The target is the ribonuclease VapC from Nitrobacteraceae.

Target sequence: MTTLVVDASVAVKWLVPEEWSDLARELSGVPDRLVAPRLIMTEVANALARKTMQGLLDRQEAAYHYHTLAVMLPDLIAVDDLIAPALNNACALRHPIYDLIYLETARKLDAQLVTADRRFAAKLAGTEHARYVTLLSDWQPA

Starting binder: MSRRSRRARKVLFKIYLALARQLRERGLFEEFREVYKIVERLSMGEASIEEVVEELIEFFKRKGLDPSEVEEALREYRRQ

Here is the predicted structure of the unmutated complex.
């Protein structure tokens, strides 16, 4: 049984065509479980809102993407028990807590977090956390 | 059951993305609201994936959209 965790950077590539969207979409069909913390819904909504403000996305299409995301990604976990350990890591890494919520999700499930966020992946490189993170552009189907 | 779940994800991704592309290309932005009402029945457990997909195919036909990608995805889903 395989489990992958995804963050908002990957989910947005599912919904709106961007670099690596084809790979992100291929990834969605590979694992037995595709998981995210519920925080992903808020972060994707924010990313879609930003795209509408930039004139890159119609408002009604953005709403459609938000509503279909829950159908495409039904395995959402509560963040309540992830916040304290994520805070500890955020302080230690001097990094915003939001990314660490996804990392804690991967730790809890003993799974890989796939992210398109190069800066976040680079921040974790060389740390004990690196074993839980795969950059989308480096991800390969098994 | 996990293999069915993977197949369902693949079909749903193809369908939702084809809908978004065709509606956007034709400027049919109000229709996004109609489509997600059909889709939400699946998340609410009120319809099977096959029922939702067939309703979406009929929606494609009513709006003069091309349902061929969606029809092929449904055939692939059924074949196993």
């Amino acid at each position: 049984m395989t489990t992958l965790v995804v963050d908002a950077s990957v989910a947005v590539k599912w919904l709106v065509p961007e670099e690596w969207s084809d790979l992100a979409r291929e990834l969605s069909g590979v694992p037995d479980r595709l998981v995210a913390p519920r925080l992903i819904m808020t972060e994707v909504a924010n990313a879609l809102a930003r795209k509408t403000m930039q004139g890159l996305l119609d408002r009604q299409e953005a709403a459609y993407h938000y509503h279909t995301l829950a159908v495409m990604l039904p395995d959402l976990i509560a963040v309540d028990d992830l916040i304290a350990p994520a805070l500890n890591n955020a302080c230690a890494l001097r990094h915003p807590i939001y990314d660490l919520i996804y990392l804690e999700t991967a730790r809890k499930l003993d799974a890989q977090l796939v992210t398109a966020d190069r800066r976040f992946a680079a921040k974790l490189a060389g740390t004990e956390h690196a074993r839980y993170v795969t950059l989308l552009s480096d991800w390969q189907p098994a | 059951m996990s293999r069915r779940s993977r197949r369902a994800r693949k079909v749903l991704f193809k369908i939702y993305l084809a809908l978004a592309r065709q509606l956007r290309e034709r400027g049919l932005f109000e229709e996004f609201r109609e489509v997600y009402k059909i889709v939400e029945r699946l998340s609410m457990g009120e319809a099977s994936i096959e029922e939702v997909v067939e309703e979406l195919i009929e929606f494609f036909k009513r709006k003069g959209l091309d349902p061929s990608e969606v029809e092929e995805a449904l055939r692939e889903y059924r074949r196993q």

All structures and binding outcomes here are computed predictions, not measurements.

## Candidate 1

Binder Phe13, which rests against target Trp14, Ser28 and Met72, goes to Tyr. This is predicted to impair binding. Tyr hydrogen-bonds to the target's Trp14 backbone and trades Ser28 for Arg25, but the site may lack room for the hydroxyl. The starting design remains the running best.

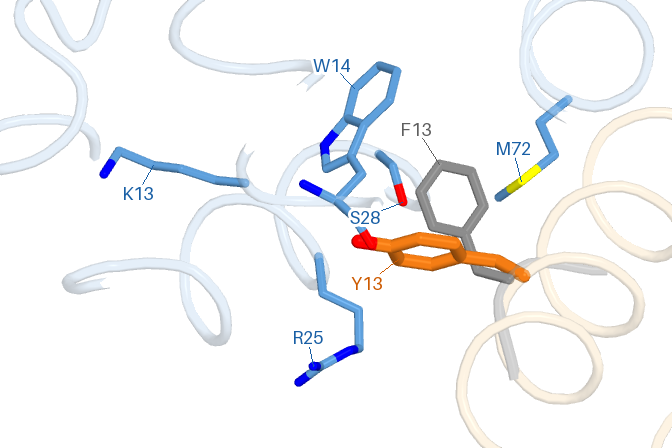
Phe13 to Tyr near target Trp14, Arg25, Ser28 and Met72, with the old side chain gray, the new one orange and the target blue. Here and below, any dashes link polar atoms that lie close in one sampled model; the description keeps to bonds found in a majority of the models.

## Candidate 2

Ala20 to Lys lengthens a first-helix residue touching target Tyr64. Predicted binding is reduced. Lys reaches target His65 and hydrogen-bonds to the backbone of Trp14 and Leu15, while binder Tyr16 shifts its contacts. The long chain probably crowds a close fit, and Ala stays.

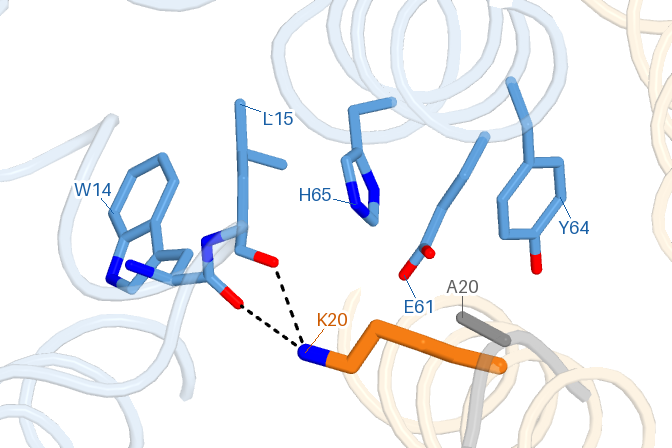
Ala20 to Lys, with target Trp14, Leu15, Tyr64 and His65.

## Candidate 3

Glu30, on the binder's second helix, only grazes target Gln60 and becomes Ser. Predicted binding is unchanged. Ser is just as peripheral, which likely explains it, and the mutation is not kept.

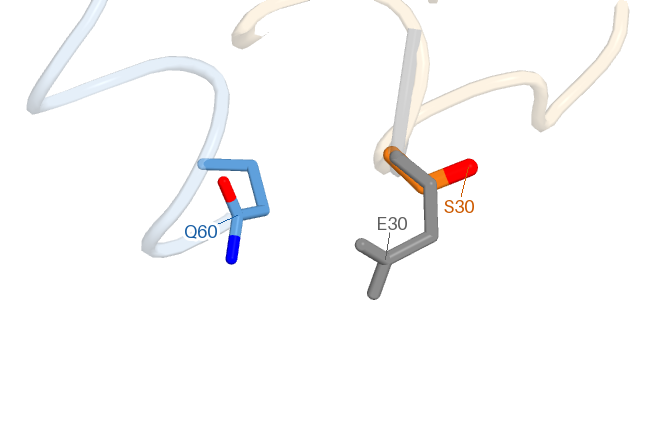
Glu30 to Ser beside target Gln60.

## Candidate 4

Ala20 to Leu puts a larger hydrophobic group where the methyl meets target Tyr64. The result is a predicted loss. Leu adds target Glu61 and His65, but binder Tyr16 rearranges and Arg24 fits less closely against Glu61. With Lys also disfavored, size looks like the problem.

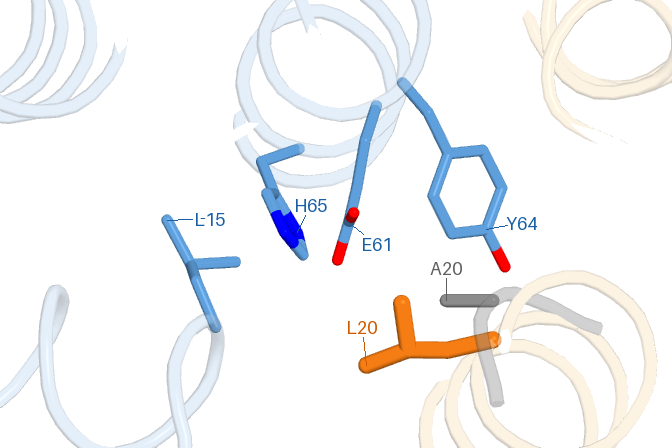
Ala20 to Leu among target Glu61, Tyr64 and His65.

## Candidate 5

Phe32 to Met and Tyr36 to Arg replace second-helix rings that touch target Gln60, Glu61 and Tyr64, and target His67, respectively. The pair is predicted to impair binding. Met gives up Gln60, while Arg adds Ala63 and Tyr64. Flexible chains may cover this surface less well than rings, though the two effects cannot be separated. Neither is kept.

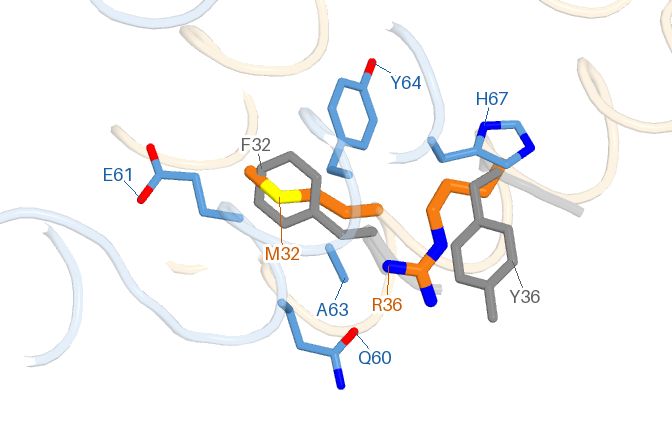
Phe32 to Met and Tyr36 to Arg along target Gln60, Glu61, Ala63, Tyr64 and His67.

## Candidate 6

Phe13 to Leu alters the contact with target Trp14, Ser28 and Met72, and Leu42 to Glu alters one with target Val71. Predicted binding holds level. Leu13 sits against Arg25 and Met72, and Glu42 finds no lasting partner. Unless the effects cancel, position 13 accepts a smaller hydrophobe and Leu42 matters little. The running best is unchanged.

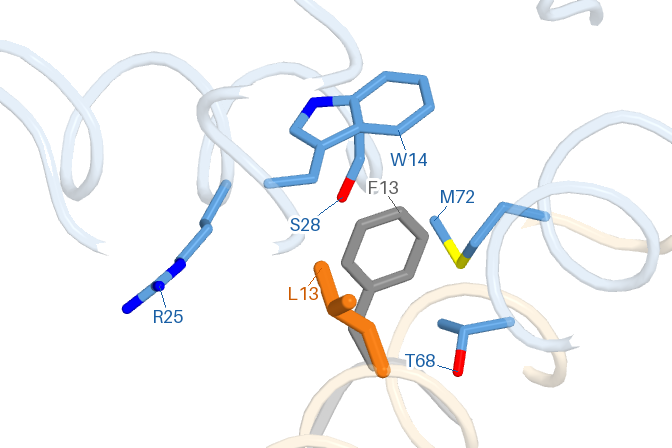
Phe13 to Leu near target Trp14, Arg25, Ser28 and Met72.

## Candidate 7

Binder Tyr36, lying against target His67, goes to Ile. This brings a predicted gain. Ile touches target Ala63 and Tyr64 as well as His67, and binder Glu40 gains a hydrogen bond to His67. The compact side chain plausibly settles better against the target helix here. This becomes the running best.

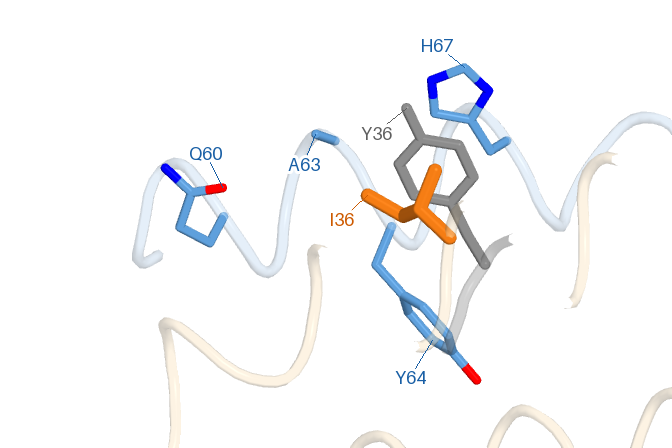
Tyr36 to Ile against target Ala63, Tyr64 and His67.

## Candidate 8

Phe13 to Trp enlarges the ring beside target Trp14, Ser28 and Met72, and Glu40 to Leu replaces the hydrogen-bond partner of target His67. A large predicted loss follows. Trp hydrogen-bonds to Ser28, Leu40 touches Val71 instead, and binder Tyr16 loses its backbone hydrogen bond to target Tyr64. Crowding, the missing His67 bond or both could be responsible, and both mutations are dropped.

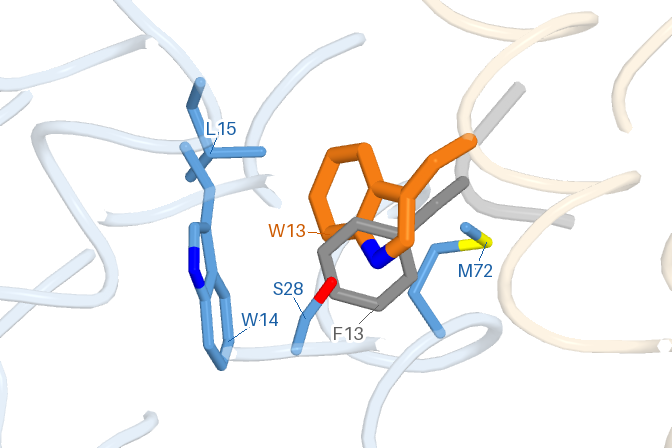
Phe13 to Trp, with target Trp14, Ser28 and Met72.

## Candidate 9

Ala20 to Leu, next to target Tyr64, returns with Ile36 in place. Predicted binding is again reduced. Leu contacts target Glu61, Tyr64 and His65, and binder Tyr16 moves toward target Leu15 and His65. The repeat suggests that extra contacts do not pay for the bulk, so Ala stays.

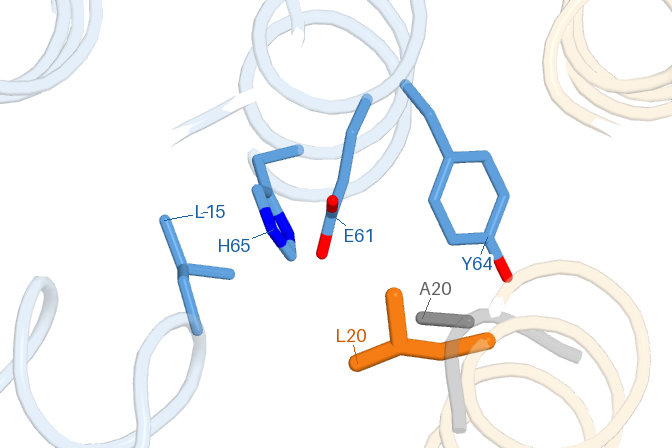
Ala20 to Leu near target Leu15, Glu61, Tyr64 and His65.

## Candidate 10

Arg9 to Tyr replaces a first-helix residue that hydrogen-bonds to the backbone of target Ser28 and Pro31 and touches Leu34. Glu40 to Ser shortens the partner of target His67. Predicted binding is sharply reduced. The complex cannot be modelled reliably, so the new contacts are unknown. Losing polar anchors on both helices is a plausible cause, and neither mutation is kept.

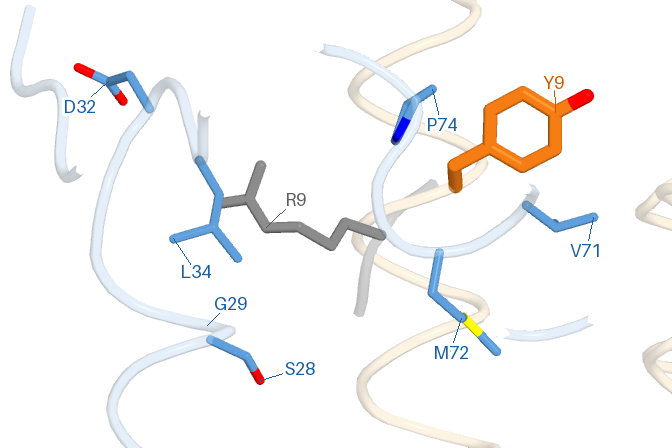
Arg9 to Tyr in an uncertain model, with target Ser28, Gly29, Asp32 and Leu34.

## Candidate 11

Met1 to Pro changes the binder's first residue, which has no stable target contact. There is no predicted change in binding. Pro also stays unengaged, probably because this tip lies outside the interface, and Met is retained.

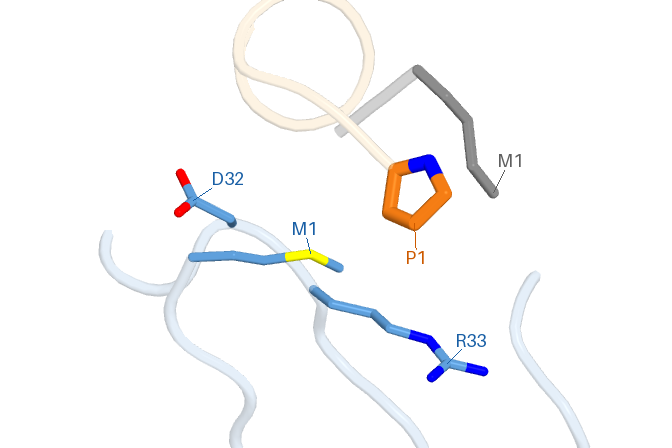
Binder Met1 to Pro, with target Met1, Asp32 and Arg33.

## Candidate 12

Tyr16 to His shrinks a first-helix ring that contacts target Tyr64, Thr68, Val71 and Met72 and makes a backbone hydrogen bond with Tyr64. Predicted binding is improved. His gives up Val71 and that bond, but touches Leu15 and hydrogen-bonds to His65. Binder Arg4 now engages target Val71 and Pro74, and binder Leu19 meets Tyr64. A smaller polar ring seems to suit this partly polar site, and His16 joins the running best.

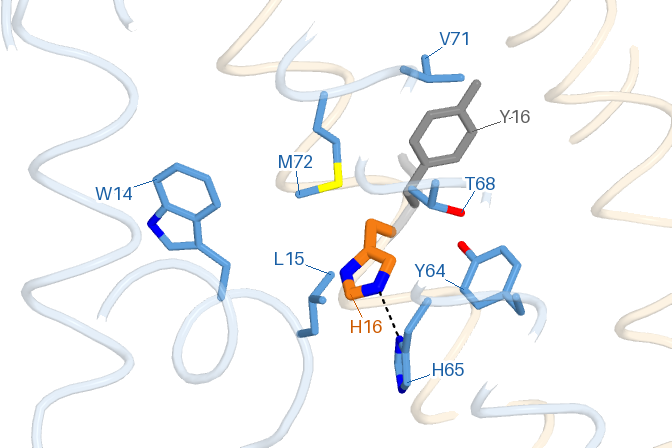
Tyr16 to His among target Leu15, Tyr64, His65, Thr68, Val71 and Met72.

## Candidate 13

Binder Ser43, which just brushes target Val71, becomes His. Predicted binding stays about the same. His leans on target Ala70, apparently too marginal a contact to matter, and is not carried forward.

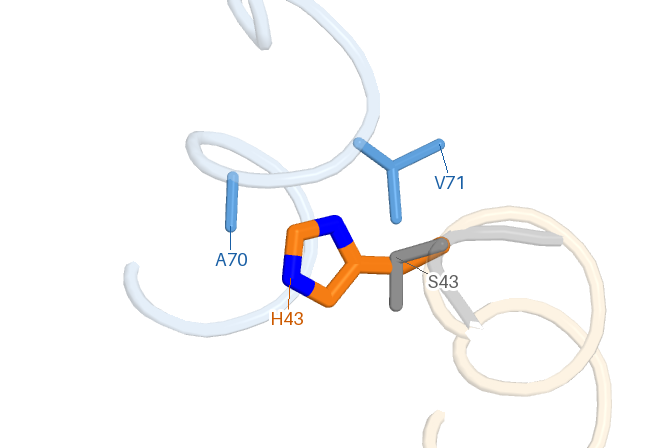
Ser43 to His beside target Ala70 and Val71.

## Candidate 14

Arg4, in the binder's N-terminal loop, hydrogen-bonds to the target's Val71 backbone and touches Pro74. Mutating it to Phe gives a predicted loss. Phe contacts only Val71, and its ring cannot donate a hydrogen bond, which probably matters beside exposed backbone. Arg stays.

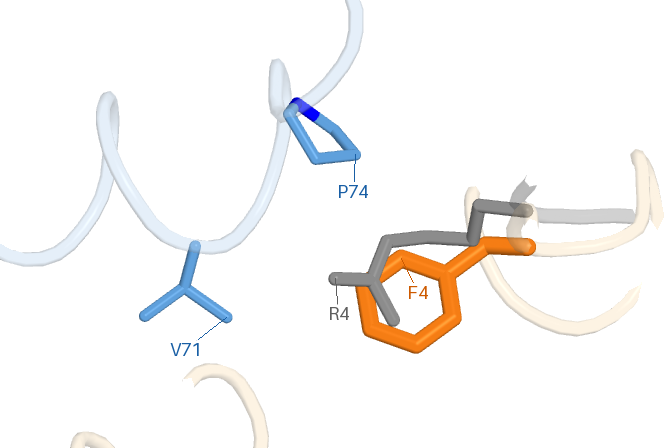
Arg4 to Phe near target Val71 and Pro74.

## Candidate 15

Leu12 to Tyr and Phe13 to Tyr change first-helix neighbors, one touching target Val71 and the other target Trp14, Ser28 and Met72. Together they are predicted to impair binding greatly. Tyr12 adds Thr68, Tyr13 adds Arg25 and a bond to the Trp14 backbone, and binder Arg4 loses its hold on target Val71 and Pro74. Tyr13 was already unfavorable alone, and a second bulky ring may worsen the crowding. Both are discarded.

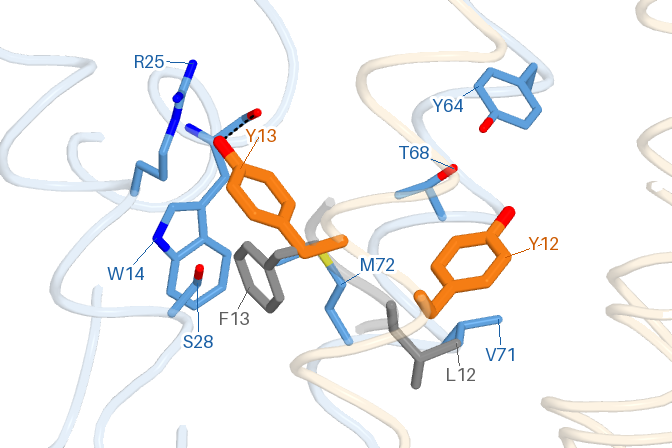
Leu12 to Tyr and Phe13 to Tyr facing target Trp14, Arg25, Ser28, Thr68, Val71 and Met72.

## Candidate 16

Arg3 to Tyr changes a loop residue with no persistent target contact, and Leu19 to Ile reshapes a first-helix contact with target Tyr64. The pair is predicted to improve binding. Tyr3 lies against target Val71 and Pro74, while Ile19 stays on Tyr64. Binder His16 gains a backbone hydrogen bond with Tyr64, and Arg4 loses its bond to Val71. Covering the nonpolar Val71 and Pro74 patch may help, but neither mutation is tested alone. Both enter the running best.

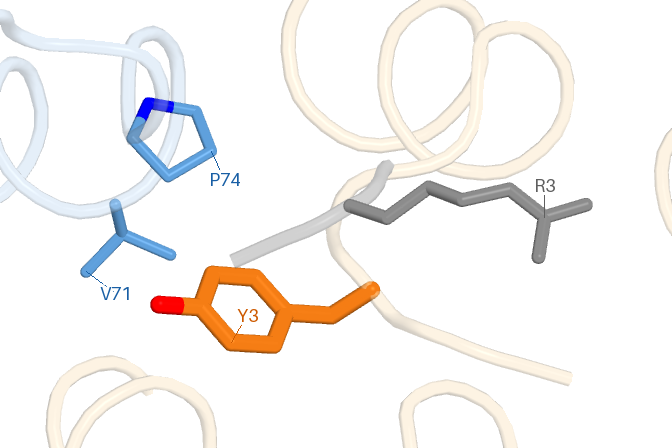
Arg3 to Tyr at target Val71 and Pro74, with the previous binder superimposed on the new pose.

## Candidate 17

Ile36 to Tyr restores the original residue where Ile touches target Ala63, Tyr64 and His67. Predicted binding is essentially unchanged. Tyr now reaches the same residues, so the earlier advantage of Ile seems to depend on the surrounding design. Ile is retained.

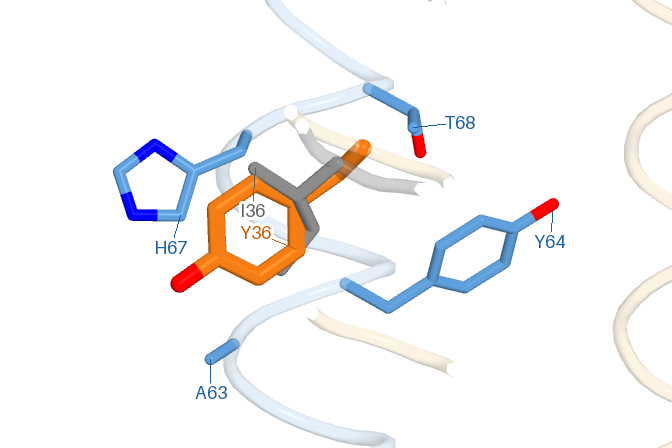
Ile36 to Tyr against target Ala63, Tyr64 and His67.

## What the predictions favor

Candidate 16 is the best overall, carrying Arg3 to Tyr, Tyr16 to His, Leu19 to Ile and Tyr36 to Ile. Its interface is confidently modelled, with a large predicted gain over the start.

Final binder: MSYRSRRARKVLFKIHLAIARQLRERGLFEEFREVIKIVERLSMGEASIEEVVEELIEFFKRKGLDPSEVEEALREYRRQ

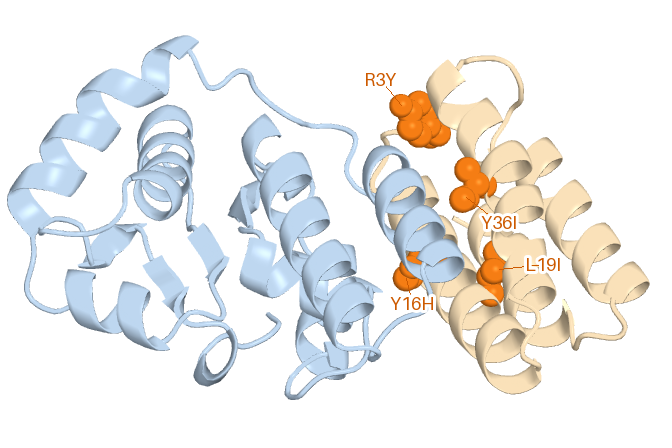
The final complex, with the target pale blue, the binder pale orange and the mutated side chains as orange spheres.

The predictions favor close, mostly nonpolar coverage of the target helix from Gln60 to Met72. Binder Ile19, Phe32, Val35 and Ile36 surround target Tyr64, with Tyr also acceptable at position 36 in the final context. Position 16 prefers His to Tyr, bonding to target His65. Position 13 suits a hydrophobe no larger than Phe, and position 20 does best as Ala.

Around this core, the favored design has Tyr3 over target Val71 and Pro74, and keeps its polar links: binder Arg4 to the target's Pro74 backbone, Arg9 to the Ser28 and Pro31 backbone, Arg24 to Glu61, and Glu40 to His67. The support for Arg9 and Glu40 comes from paired mutations, and Arg24 is untested.

Avoid extra bulk at binder positions 13 and 20, even when it adds hydrogen bonds, and avoid swapping the Arg anchors for aromatic rings. The changes tried at positions 1, 30 and 43 make little predicted difference.